Antibody variants against bacterial aminoacrylate peracid reductase

An asparagine in a loop near the start of the target chain stood out in this site, with both the heavy chain (HC) and the light chain (LC) of an antibody Fv converging on it. The target was aminoacrylate peracid reductase from bacteria. Every structure and outcome below was computed, so the effects on binding are plausible predictions and were never measured.

Target sequence: MERLNKSHRMSQIVMHGDTIYLAGQVCKDDTQDMKGQTQSVLDKIDAHLESVGSNKSKLLMVQIFVSDMSLVGQMNEVWDAWVDQNDPPARACVQAPFARPELLVEMVATAAI

Starting Fv: VH: EVQLVQSGAEVKKPGSSVKVSCKASGGWTRVLVISWVRQAPGQGLEWMGVIQATVGTTNYAQKFQGRVTITADESTSTAYMELSSLRSEDTAVYYCARLFLPFAQLDSWGQGTLVTVSS VL: NFMLTQPHSVSESPGKTVTISCTRSSGSIDGSHVQWYQQRPGSAPTTVIYEDRTRPSGVPDRFSGSIDSSSNSASLTISGLKTEDEADYYCQSYDSSTGNLVFGGGTKLTVL

Numbering is sequential along each chain and follows no antibody scheme. Binder residues carry the label HC or LC, and unlabelled residues belong to the target.

In the starting model, that asparagine, Asn5, was surrounded by HC Phe100, HC Phe103, HC Gln105 and LC Tyr50. CDR-H3 also lay along the helix bearing Ala47, His48, Glu50 and Ser51, while HC Trp28 covered the nonpolar Met15, Val52 and Ile113. The light chain reached Lys28, and both chains met Lys6. Each trial was made on the best design so far, called the working design, and compared with it.

Trial 1. LC H33Y, in CDR-L1, improved the modelled interface. The histidine had rested against Lys28. Tyrosine kept that contact and added a hydrogen bond to Lys44 on the helix, probably because its longer reach placed a hydroxyl near one lysine while the ring stayed against the other. The edit was carried forward.

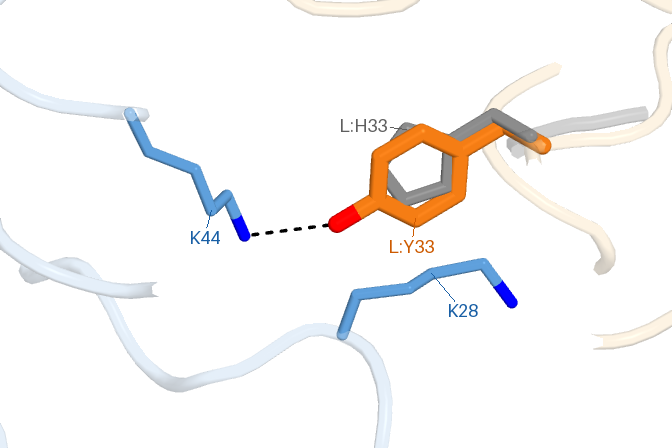
LC H33Y is shown with Lys28 and Lys44, with the old side chain in gray, the new one in orange and target residues in blue. Here and below, any dashes link polar atoms that lie close in one sampled model; the discussion ignores those that don't recur across predictions.

Trial 2. HC Q52H + LC P56Q left the modelled interface about the same. In CDR-H2, glutamine and histidine alike only grazed Glu50. In CDR-L2, the proline had brushed Lys6 and Ser7, and its replacement brushed Lys6 alone. HC Phe103 gained contact with His48, but both edited positions appeared peripheral, and neither edit was kept.

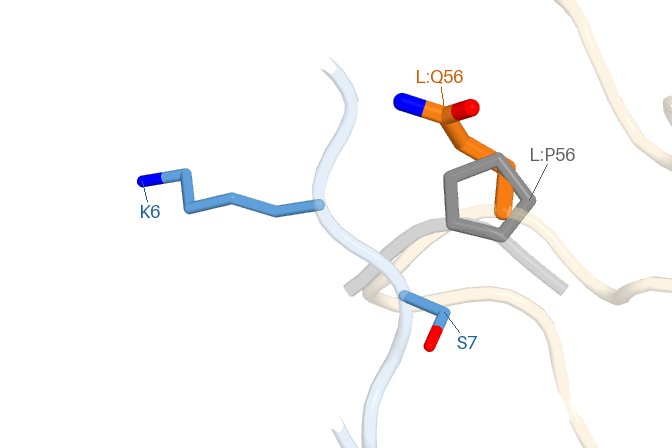
LC P56Q is shown beside Lys6 and Ser7.

Trial 3. With HC P102Y, the modelled interface deteriorated sharply. This CDR-H3 proline had sat against Ala47 and His48, and the tyrosine variant could not be placed reliably on the target. Proline is compact and restricts the backbone, so a large aromatic replacement may have crowded the helix, loosened the loop, or both. Proline was retained.

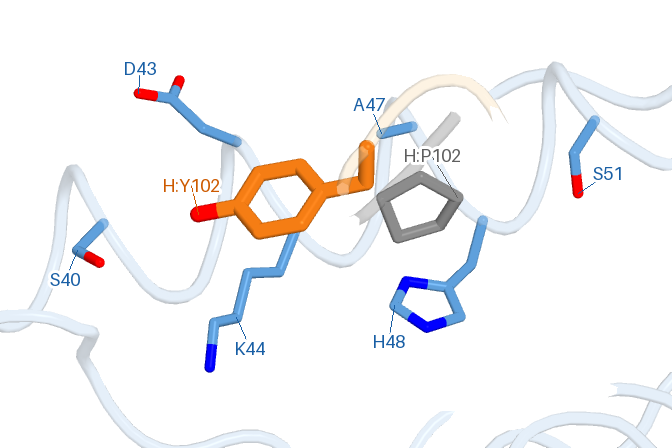
HC P102Y is shown with Lys44, Ala47, His48 and Ser51.

Trial 4. HC F100L caused a large deterioration of the modelled interface. The phenylalanine, in CDR-H3, had lain against Leu4, Asn5 and Ile13. With leucine, no trustworthy arrangement of the complex emerged. Leucine is also nonpolar, which suggested that the position needed the size or flat shape of the ring as well as its hydrophobicity. The edit was dropped.

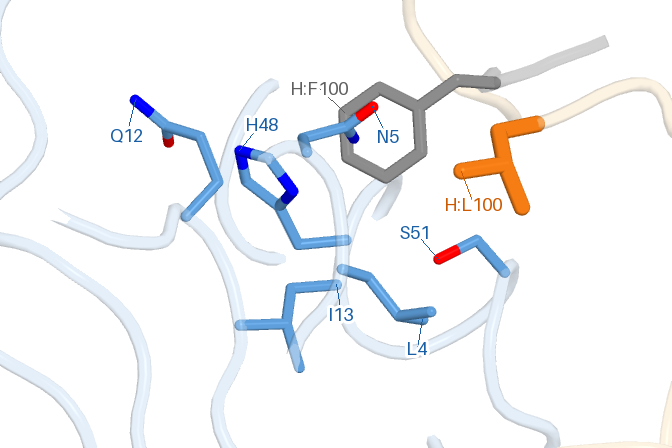
HC F100L is shown among Leu4, Asn5, Ile13 and His48.

Trial 5. After HC P102N, the modelled interface deteriorated severely. Where proline had fitted against Ala47 and His48, asparagine gave a complex too uncertain for contacts to be assigned. Since asparagine is much smaller than tyrosine, bulk alone seemed an incomplete explanation for trial 3, and the rigidity or nonpolar surface of proline probably mattered too. The working design was unchanged.

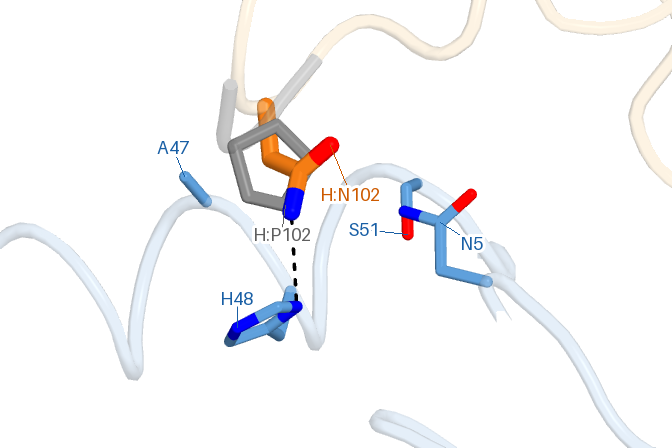
HC P102N is shown with Asn5, Ala47, His48 and Ser51.

Trial 6. LC D30R brought an improvement in the modelled interface. The CDR-L1 aspartate had made only glancing contact with Lys28, whereas arginine formed salt bridges with the target's Asp29 and Asp30. A long, positive side chain presumably suited this acidic stretch of loop better than a short, negative one. The edit joined the working design.

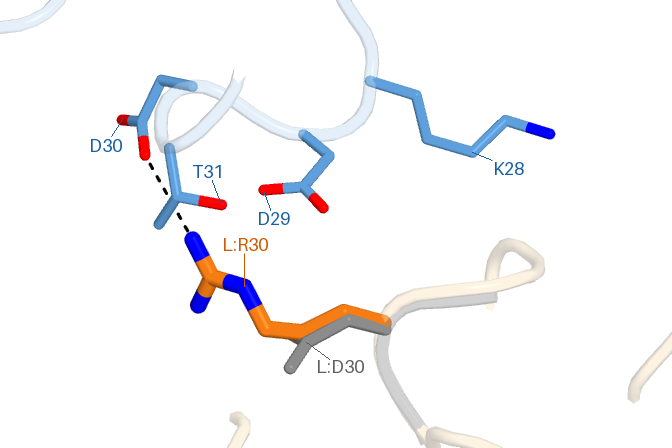
LC D30R is shown beside the target's Lys28, Asp29, Asp30 and Thr31.

Trial 7. With HC F100Y + HC L101I, the modelled interface deteriorated. The tyrosine stayed against Asn5 and Ile13 and added a hydrogen bond to His48. The leucine had leaned on Glu50 and Ser51, but isoleucine, which branches closer to the backbone, found no stable contact. Among other shifts, HC Trp28 traded Ile113 for Leu4. Lost helix packing or the cost of burying a hydroxyl could have been responsible, but the edits were not tested separately. Both were discarded.

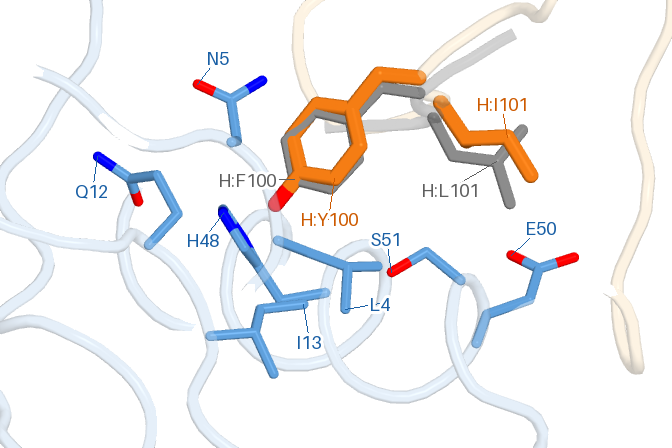
HC F100Y + HC L101I are shown with Asn5, Ile13, His48, Glu50 and Ser51.

Trial 8. HC V31H + HC P102W made the modelled interface deteriorate greatly. The CDR-H1 valine had contacted Ser51 and Val52, and the proline Ala47 and His48, so both edits faced the same helix. The variant had no dependable placement. The earlier proline replacements made tryptophan a likely cause, although the histidine may have contributed. Neither edit was kept.

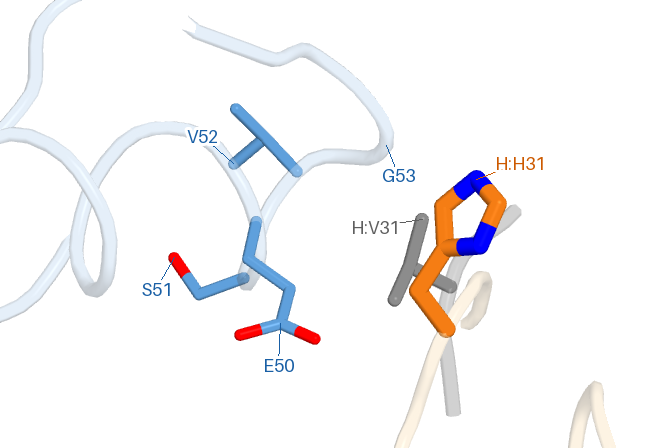
HC V31H is shown near Glu50, Ser51, Val52 and Gly53.

Trial 9. HC W28Y + LC G31D produced no clear change in the modelled interface. Like the CDR-H1 tryptophan, tyrosine lay against Met15 and Val52 and hydrogen-bonded to the Val52 backbone. It gave up Ile113 and picked up Glu2 and Leu4, apparently an even exchange between two aromatic hydrogen-bond donors. At LC position 31, glycine and aspartate both merely skimmed Lys28. The pair was not adopted.

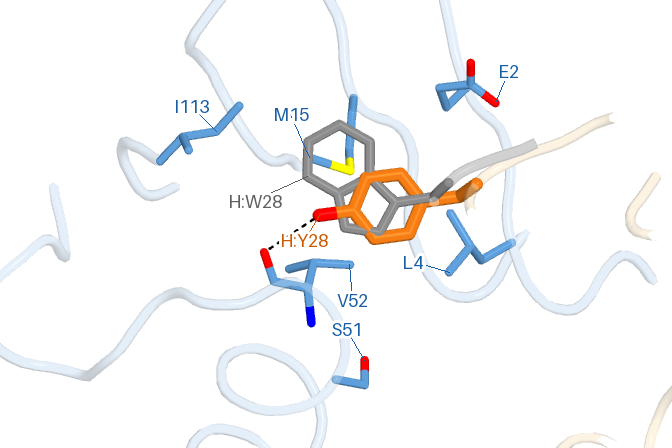
HC W28Y is shown with Glu2, Leu4, Met15, Val52 and Ile113.

Trial 10. Following HC G27N + LC Y33E, the modelled interface deteriorated. Glutamate stayed against Lys28 and replaced the tyrosine's hydrogen bond with salt bridges to Lys28 and Lys44. In CDR-H1, the asparagine lost the glycine's faint contact with Glu2, and neighbouring HC Trp28 lost Met15 and Val52, including the backbone hydrogen bond. Removing a flexible glycine may have displaced the tryptophan and outweighed the new charge pairs, though neither edit was isolated. Both were dropped.

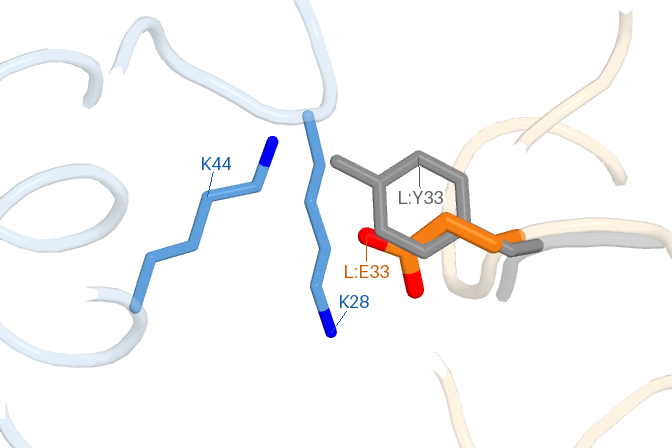
LC Y33E is shown with Lys28 and Lys44.

Trial 11. HC W28I + HC P102S led to a deterioration of the modelled interface. Isoleucine contacted Glu2, Leu4 and Met15 and made a backbone hydrogen bond to Glu2, but lacked the tryptophan's hold on Val52 and Ile113. Serine touched and hydrogen-bonded to His48 while giving up Ala47. Nearby, HC Phe103 lost contact with Asn5, and LC Tyr50 lost a hydrogen bond to it. The decline was milder than with the other proline replacements, perhaps because serine is small. The working design stood.

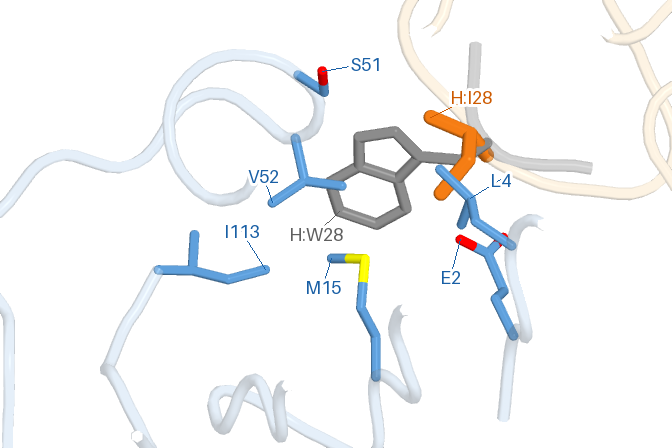
HC W28I is shown among Glu2, Leu4, Met15, Val52 and Ile113.

Trial 12. With HC W28D + HC F100L, the modelled interface deteriorated steeply. The edits removed one ring from Met15, Val52 and Ile113 and another from Asn5 and Ile13, and the complex could no longer be modelled with confidence. A carboxylate would be expected to suit the nonpolar patch poorly, but HC F100L alone had already caused a large decline, so the aspartate's share was unknown. Neither edit was retained.

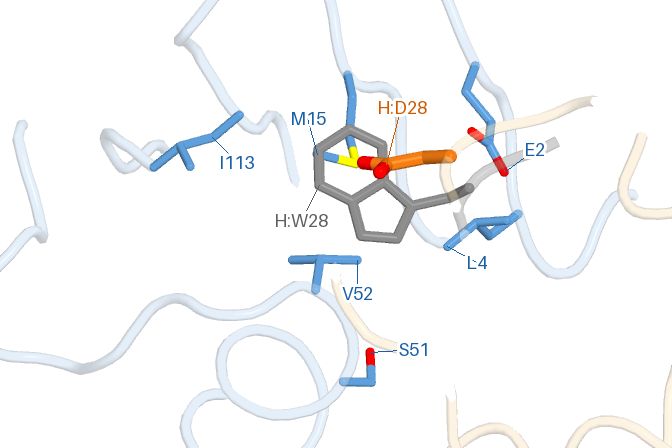
HC W28D is shown with Leu4, Met15, Val52 and Ile113.

Trial 13. LC R30Y caused the modelled interface to deteriorate. The arginine's salt bridges to the target's Asp29 and Asp30 gave way to marginal contacts with Lys28 and Asp29, and HC Trp28 lost its hydrogen bond to the Val52 backbone. Together with trial 6, this suggested that positive charge counted for more here than size. Arginine stayed.

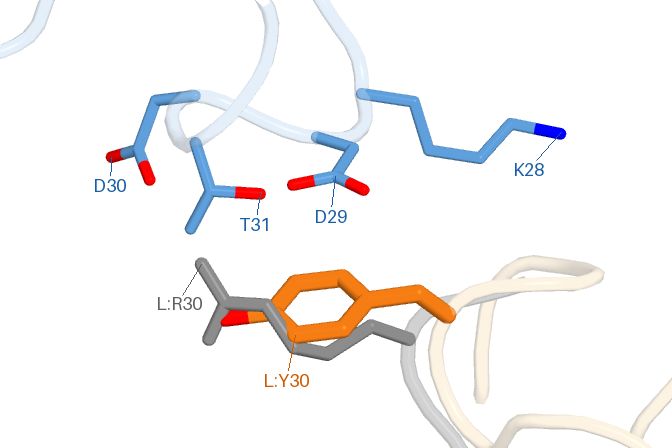
LC R30Y is shown beside the target's Lys28, Asp29, Asp30 and Thr31.

Trial 14. After HC F103L + HC Q105Y, both in CDR-H3, the modelled interface deteriorated. The phenylalanine had packed against Asn5 and Gln12, whereas leucine hardly reached Gln12. Tyrosine lay against Asn5 without the glutamine's hydrogen bond. HC Asp107 gained a hydrogen bond to Asn5, but LC Tyr50 lost one, and HC Leu101 came away from Glu50 and Ser51. The pair seemed to disturb the fit of the loop and was not carried forward.

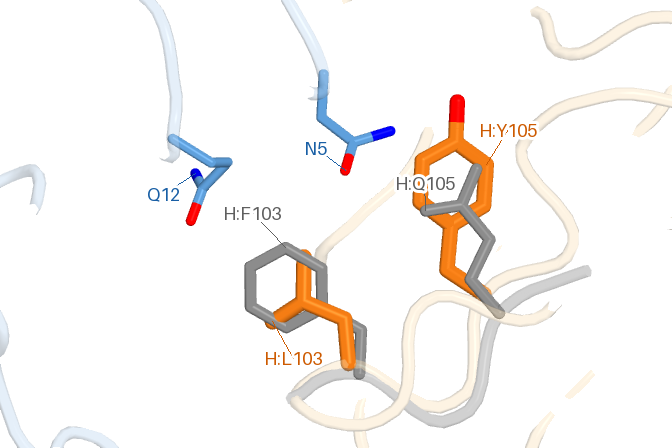
HC F103L + HC Q105Y are shown with Asn5 and Gln12.

Trial 15. With HC W28Y + HC V55K, the modelled interface improved. Tyrosine again exchanged Ile113 for Glu2 and Leu4 while keeping Met15, Val52 and the backbone hydrogen bond. In CDR-H2, the valine had made no consistent contact, and lysine formed a salt bridge with Glu50. Because the pair containing HC W28Y in trial 9 had been neutral, the salt bridge was a plausible explanation, though the lysine was never tested alone. Both edits entered the working design.

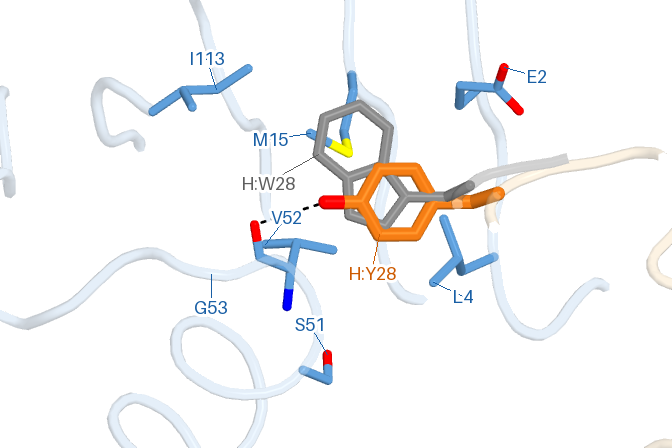
HC W28Y is shown against Glu2, Leu4, Met15, Val52 and Ile113.

Trial 16. HC F103Y made the modelled interface deteriorate. In the working design, the phenylalanine touched Asn5, Gln12 and His48. Tyrosine kept the last two and hydrogen-bonded to Gln12, but lost Asn5. The leucine in trial 14 had also lost Asn5, so this packing may have been worth more than the added hydrogen bond. Phenylalanine was retained.

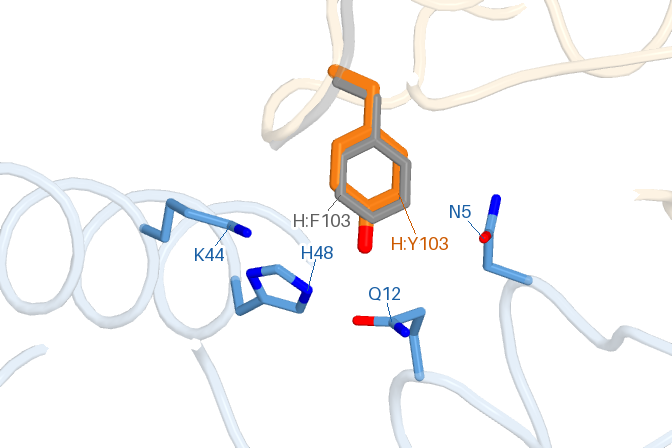
HC F103Y is shown with Asn5, Gln12, Lys44 and His48.

Trial 17. HC Q105R + LC S57W left the modelled interface essentially level. Arginine hydrogen-bonded to Asn5 as glutamine had. In CDR-L2, tryptophan preserved the serine's contact with Ser7 and its main-chain hydrogen bond with Lys6, a bond that uses no side chain, and added packing against Lys6. HC Asp107 gained a hydrogen bond to Asn5, while LC Tyr50 exchanged its packing and hydrogen bond there for a bond to the Asn5 backbone. Gains and losses apparently balanced, and the edits were not kept.

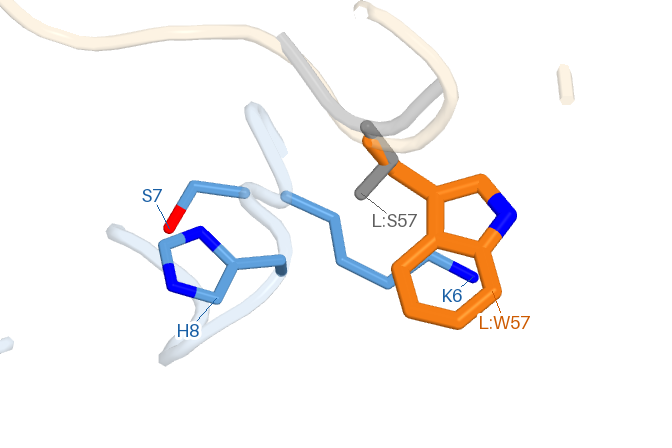
LC S57W is shown beside Lys6, Ser7 and His8.

The best design overall was that of trial 15, carrying HC W28Y + HC V55K + LC D30R + LC H33Y. Its modelled interface was greatly improved over the start and was predicted with confidence.

Final Fv: VH: EVQLVQSGAEVKKPGSSVKVSCKASGGYTRVLVISWVRQAPGQGLEWMGVIQATKGTTNYAQKFQGRVTITADESTSTAYMELSSLRSEDTAVYYCARLFLPFAQLDSWGQGTLVTVSS VL: NFMLTQPHSVSESPGKTVTISCTRSSGSIRGSYVQWYQQRPGSAPTTVIYEDRTRPSGVPDRFSGSIDSSSNSASLTISGLKTEDEADYYCQSYDSSTGNLVFGGGTKLTVL

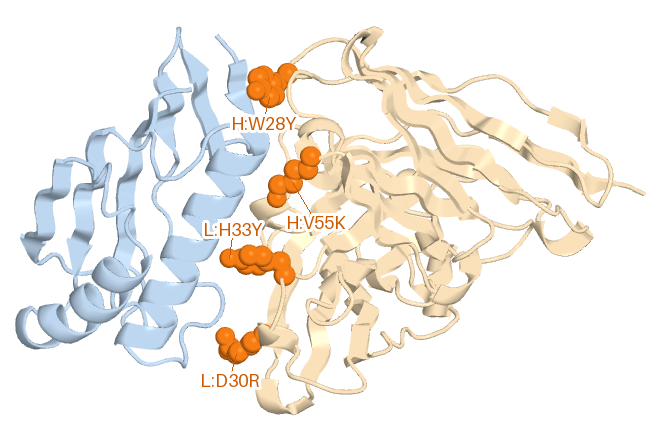
The final complex is shown with the target in pale blue, the binder in pale orange and the side chains that differ from the start as orange spheres.

Taken together, the predictions favored a closely fitted, nonpolar CDR-H3 at the centre of the site. That meant phenylalanine at HC position 100 against Asn5 and Ile13, proline at HC position 102 against Ala47 and His48, and phenylalanine at HC position 103 against Asn5, Gln12 and His48. The better designs also kept HC Leu101 on the helix and a hydrogen-bond partner for Asn5 at HC position 105. At HC position 28, they had tryptophan or tyrosine, either of which could cover Met15 and Val52 and bond to the Val52 backbone.

Around this core, the predictions favored long side chains matched to the target's charged residues: LC Arg30 for the acidic loop, LC Tyr33 for Lys28 and Lys44 and, less certainly, HC Lys55 for Glu50. They argued most strongly against replacing HC Pro102 or reducing HC Phe100 to leucine. They also disfavored tyrosine at HC position 103 or LC position 30, and variants that gained hydrogen bonds or salt bridges while giving up established packing.